The starting design is a 75-residue minibinder that lays three strands against its target, a DUF806 family protein from Lactiplantibacillus.

Target sequence: MTPASKVVALLKANTATLVNIDSSNIHAYKIADSDWVDNAPIILVTEIDVDTYIYGNGVAVKAYDEIQIQFYYPADYDQDMNAIEESLKVVMSKNGYHFFSIGGHAITPDTQNIIQTIKFRKSN

Starting binder: SKEEAEEAAKELLKKAEEDKKKYEAKGYEYEILTDEEIEVDKNGNINLVLYLTIIIRKDGKILKVEEKYVSARLN

Backbone model:
């Protein structure tokens, strides 16, 4: 199972902890055209650096996996986005994923979604 | 050193336990999680990293997640 697929499975298994996130709106790698909704948050999980290797004395040393989670909200979303994002951090933290970057909320110029990006790291 | 990182982690945990009492006295829920990882940095150093995660709730609702760490080089 790929790192992004593992995280999607993890999030889907923990929807009771997640605020306002339906398991049908959690995707790996891409959001297919038929999966876009205009009335609920959509979670996209991608991989940044899954096998970071550094050479020491001619030997590769495996470091960690980096996971990017993007939250796509409808442009007119009126619920507490921070509550949603904090609930996802709980699920991730309890499973050894440690957040290291939070991008902030912005409007996408093309699709007019509110987007937030949080990056997580887990050691292998 | 590993011993210095473990002592620093104990101090962070001690402070978190004190803060937990303060938050609970005000009606908050305060959950403390610890995790230990081996991480390789961009210079090839092997580090022990000790994470402390704090989850603050009110009436079962998650309000804030904070995370702290200490690290020590193993090589």

On the binder's first strand, E31 and L33 meet the target's K94, D35 bonds to H98, I38 makes a backbone hydrogen bond with S123, and V40 rests on I54 and A63. The second and third strands cover a target helix, from E86 to K94, and the strand residues H98 and F99.

All structures and binding outcomes here are computed, and none has been measured. Each variant is compared with the reference, the best design so far, and swaps always name binder residues.

## V65K

Problem: Any predicted binding penalty from V65K?

Solution: Yes, a large one. In the reference, V65 on the third strand packs against the target's E86 and K89 and makes a backbone hydrogen bond with E86. With lysine, the binder has no reliable pose. A long, charged side chain probably fits poorly where compact valine sat, especially beside the positive K89.

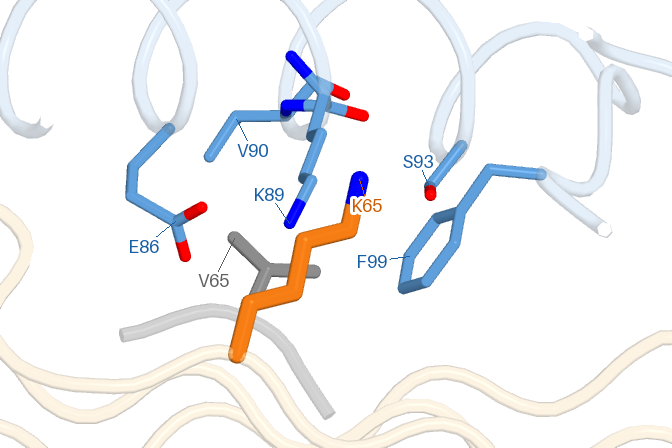
V65K laid onto the reference pose near target E86, K89 and V90, with the old side chain gray, the new one orange and target residues blue. In every panel, a dashed line is a polar contact in that particular model; the text follows the consensus of the predictions, so the two can differ.

## Y51R

Problem: Is Y51R predicted to be beneficial, detrimental or neutral?

Solution: Strongly detrimental. Y51, on the second strand, packs against the target's H98, and the arginine variant cannot be placed with confidence. Trading an aromatic ring for a flexible, charged chain plausibly removes a good partner for histidine.

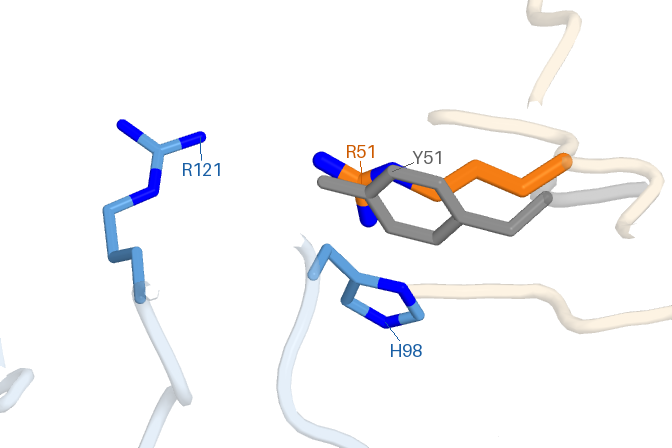
Y51R with target H98 and R121.

## L63F

Problem: Does modelled binding get worse or better with L63F?

Solution: Worse, most likely. The binder's L63, on the third strand, only grazes target E86, yet phenylalanine leaves the pose uncertain. So marginal a contact does not explain the loss.

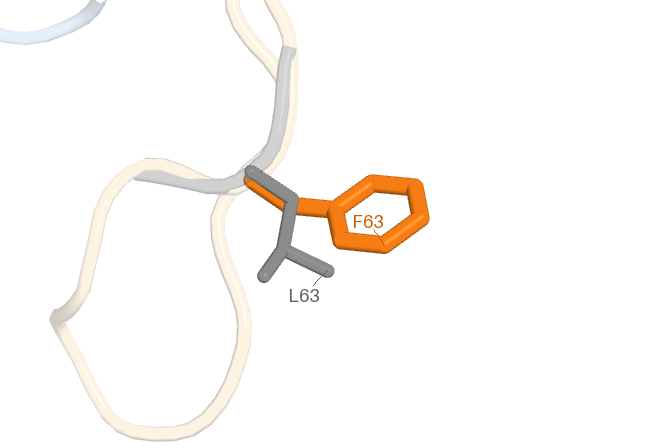
L63F, with no target residue close enough to draw.

## Y51S

Problem: Would Y51S be a predicted gain or loss for binding?

Solution: A loss. Serine is too short to replace tyrosine's packing on target H98, and again no dependable pose emerges. Since both a small neutral residue and a long charged one fall short, the ring itself seems to matter.

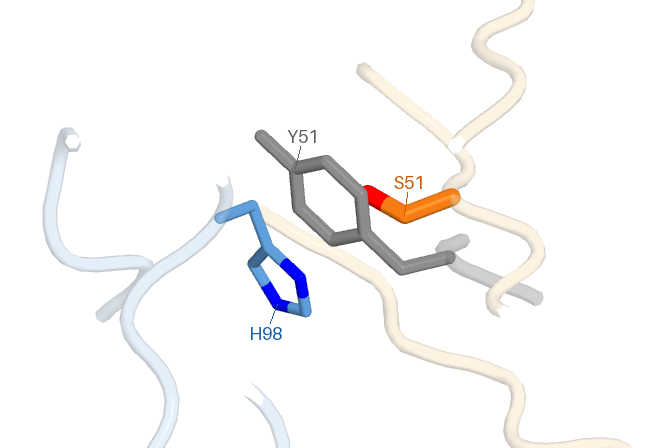
Y51S with target H98.

## E37N

Problem: Does E37N make the modelled association less stable?

Solution: No, it becomes more stable. E37, on the first strand, only brushes the target's G96, H98 and S123. Asparagine packs on S123 and hydrogen-bonds to it, while the binder's E39 gains a salt bridge with target R121. A shorter, neutral amide appears to suit the serine's small polar side chain. E37N is carried forward into the reference.

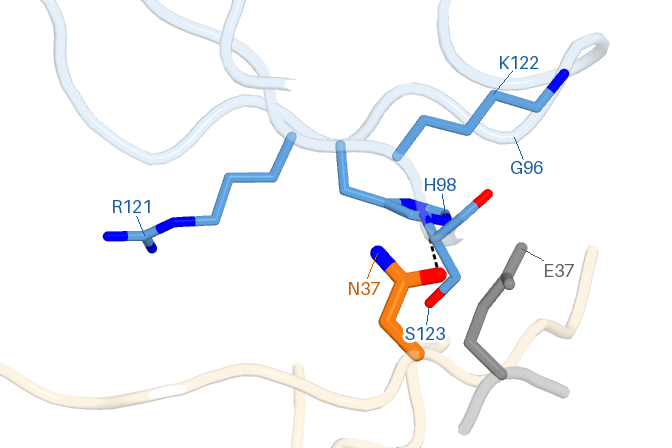
E37N with target G96, H98, R121 and S123.

## R57Y

Problem: Does R57Y carry a predicted binding penalty?

Solution: None, and no bonus either. R57, on the second strand, holds a positive charge close to the target's K94. Tyrosine replaces that pairing with a hydrogen bond to K94, which sounds favorable, but the repulsion may have cost little to begin with. The reference keeps R57.

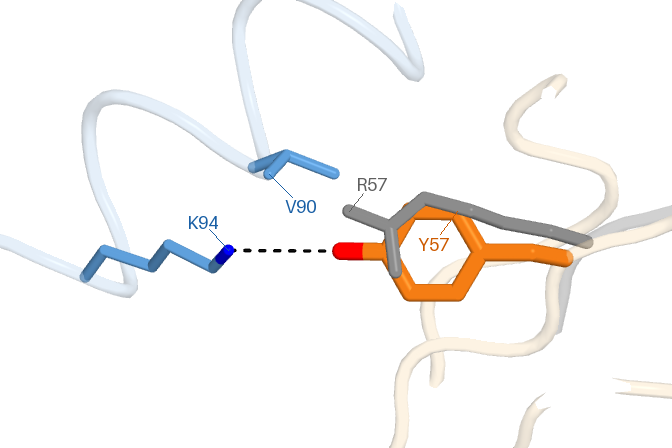
R57Y with target V90 and K94.

## E31S

Problem: Which label fits the prediction for E31S: beneficial, detrimental or neutral?

Solution: Detrimental. E31, on the first strand, forms a salt bridge with target K94, whereas serine makes no lasting contact with the target. It probably lacks both the reach and the charge to hold that lysine.

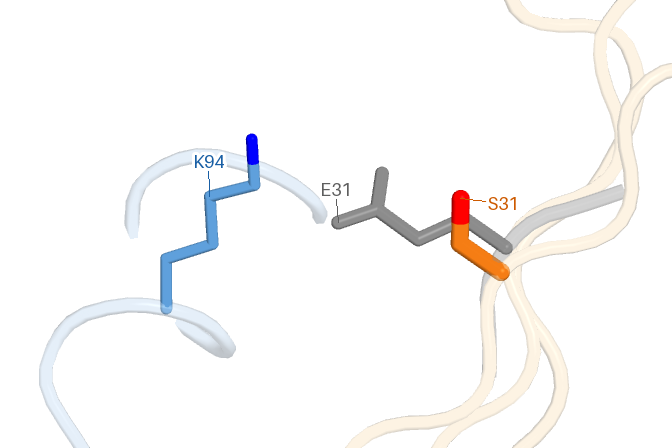
E31S with target K94.

## E39Y

Problem: Should we expect worse or better binding with E39Y?

Solution: Much worse, most likely. On the first strand, E39 packs on the target's Y64 and forms a salt bridge with R121. Tyrosine touches both but cannot pair charges. Elsewhere, the binder's V65 stops packing on E86, and its E67 loses a hydrogen bond to the F99 backbone. The ring may shift how the binder sits, so the cost cannot be pinned on the salt bridge alone.

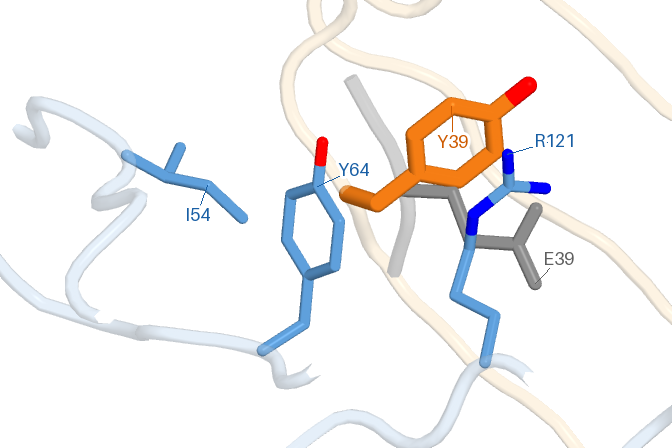
E39Y with target I54, Y64 and R121.

## N37L

Problem: Is N37L a gain or a loss for computed binding?

Solution: A loss. Leucine still packs on target S123 but cannot make asparagine's hydrogen bond. The two side chains are similar in size, which suggests that polarity is useful here.

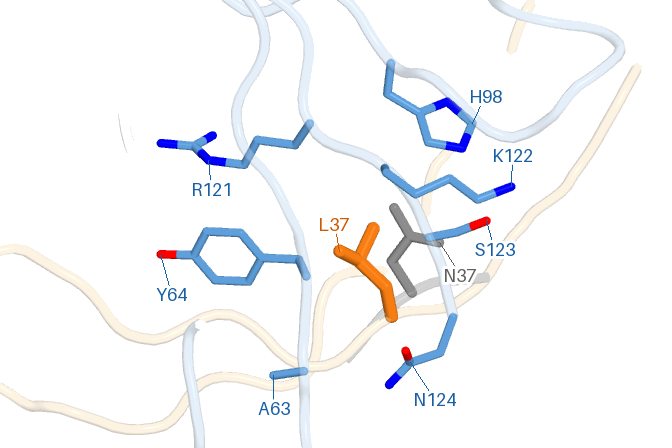
N37L with target H98, R121 and S123.

## N37W

Problem: Is the complex predicted to be less stable with N37W?

Solution: Yes, it is less stable. Tryptophan packs on target H98 as well as S123, but the hydrogen bond to S123 disappears, and the binder's V65 no longer packs on E86. Taken with glutamate and leucine, this suggests that position 37 prefers a small, neutral, polar group to extra surface.

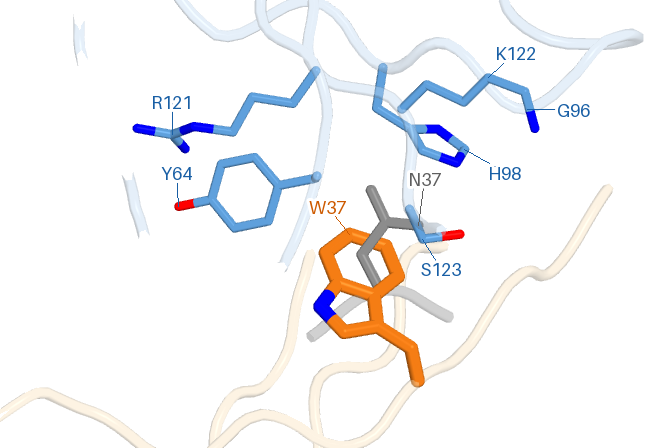
N37W with target H98, R121 and S123.

## E67K

Problem: Any penalty to modelled binding from E67K?

Solution: Yes, a heavy one. In the reference, E67 on the third strand hydrogen-bonds to the target's S93, H98 and the backbone of F99, and packs on H98 and F99. The lysine variant has no trustworthy pose. Lysine reverses the charge and cannot accept hydrogen bonds, so it probably cannot sustain this network.

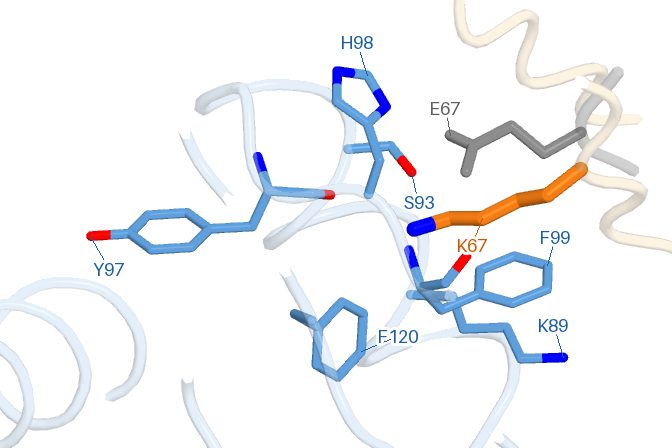
E67K laid onto the reference pose near target S93, H98 and F99.

## E67H

Problem: Would the prediction class E67H as beneficial, detrimental or neutral?

Solution: Severely detrimental. Histidine keeps the packing on target H98 and F99 but makes none of glutamate's hydrogen bonds. Filling the space is apparently not enough, and both swaps at this position point to the carboxylate as the valuable part.

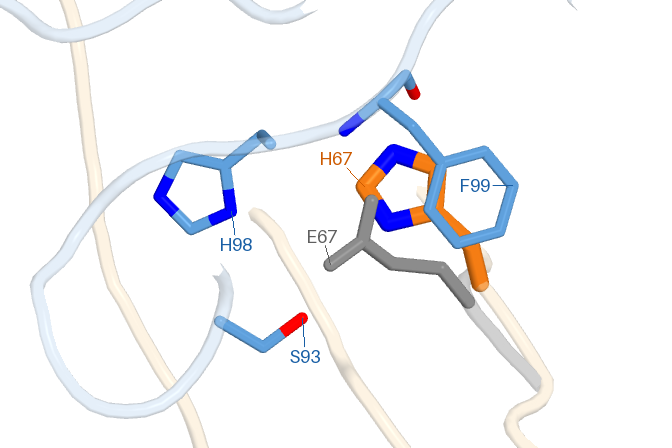
E67H with target S93, H98 and F99.

## I55T

Problem: Is binding expected to get worse or better with I55T?

Solution: Worse, most likely. I55, on the second strand, packs against V90 of the target helix, which threonine scarcely reaches. Both residues are branched and suit a strand, so the likely cause is lost hydrophobic contact.

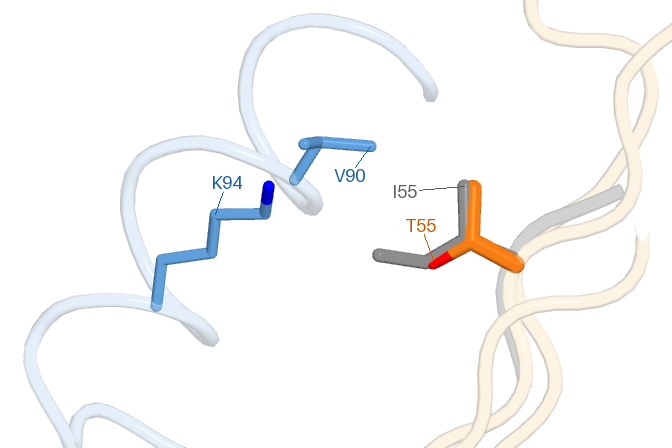
I55T with target V90 and K94.

## K64Y

Problem: Would K64Y bring a gain or a loss in predicted binding?

Solution: A large loss. The binder's K64, on the third strand, makes only glancing contact with target E86, and so does tyrosine. Losing a positive charge near that glutamate might contribute, but the contacts do not account for so large an effect.

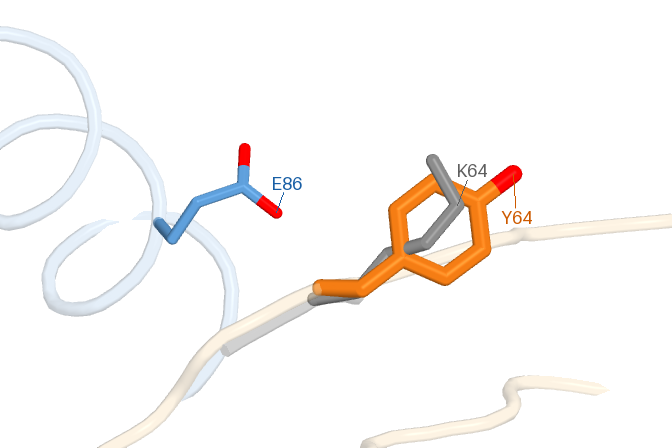
K64Y with target E86.

## T53P

Problem: Does T53P destabilize the computed complex?

Solution: No, the association becomes more stable. T53, on the second strand, hardly meets the target's S93 and H98, while proline packs on both. The binder's I55 adds packing on K94, and its V65 trades packing on E86 for V90. Its E39 exchanges the R121 salt bridge for a hydrogen bond to S123, and its E67 lets go of the F99 backbone.

Proline often disrupts strands, but here its compact, nonpolar ring seems to seat the binder more snugly. The gain also shows that the surrendered contacts are not indispensable in the model. T53P joins E37N in the reference.

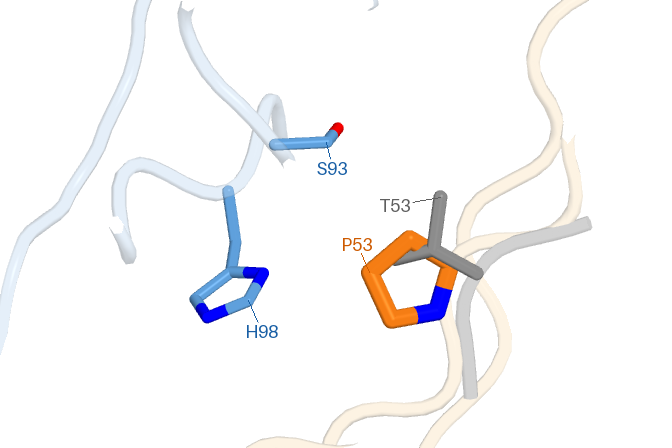
T53P with target S93 and H98.

## A9F

Problem: Is there a predicted binding penalty for A9F?

Solution: None, nor any bonus. Position 9 lies in the binder's first helix, where neither alanine nor phenylalanine keeps contact with the target. Elsewhere, the binder's D35 gains a hydrogen bond to S123, and N37 gains one to the N124 backbone. Its E39 gives up the bond to S123 and packs on target Y64, while its P53 loses packing on S93 and H98. These indirect changes may cancel out, and the reference keeps A9.

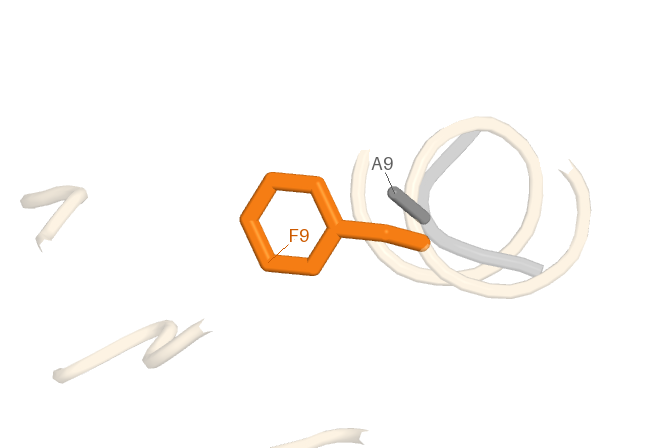
A9F, with no target residue near enough to show.

## What the target wants

The best design is E37N/T53P. Its predicted binding is far better than that of the start, and its interface is modelled with confidence.

Final binder: SKEEAEEAAKELLKKAEEDKKKYEAKGYEYEILTDENIEVDKNGNINLVLYLPIIIRKDGKILKVEEKYVSARLN

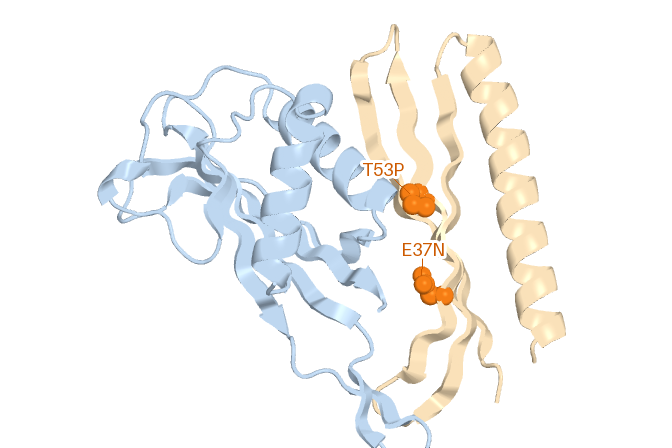
The whole final complex, with the target pale blue, the binder pale orange and the E37N/T53P side chains as orange spheres.

The predictions favor a binder that surrounds the target's H98, using an aromatic ring at 51, proline at 53 and, especially, glutamate at 67, which also bonds to S93. Along the target helix, they favor hydrophobic side chains at 55 and 65 against V90, and glutamate at 31 opposite K94. The binder's L33, D35, V40 and I62 also contribute contacts, though no swap tests them.

Near target S123, the preference is for asparagine at 37, although in the final model it only packs there, and the binder's E39 supplies the hydrogen bond.

The predictions disfavor positive charge at 51, 65 and 67, histidine at 67, and smaller polar residues at 31, 51 and 55. They also disfavor leucine at 37 and the aromatic rings tried at 37, 39, 63 and 64, even where the original side chain hardly contacts the target.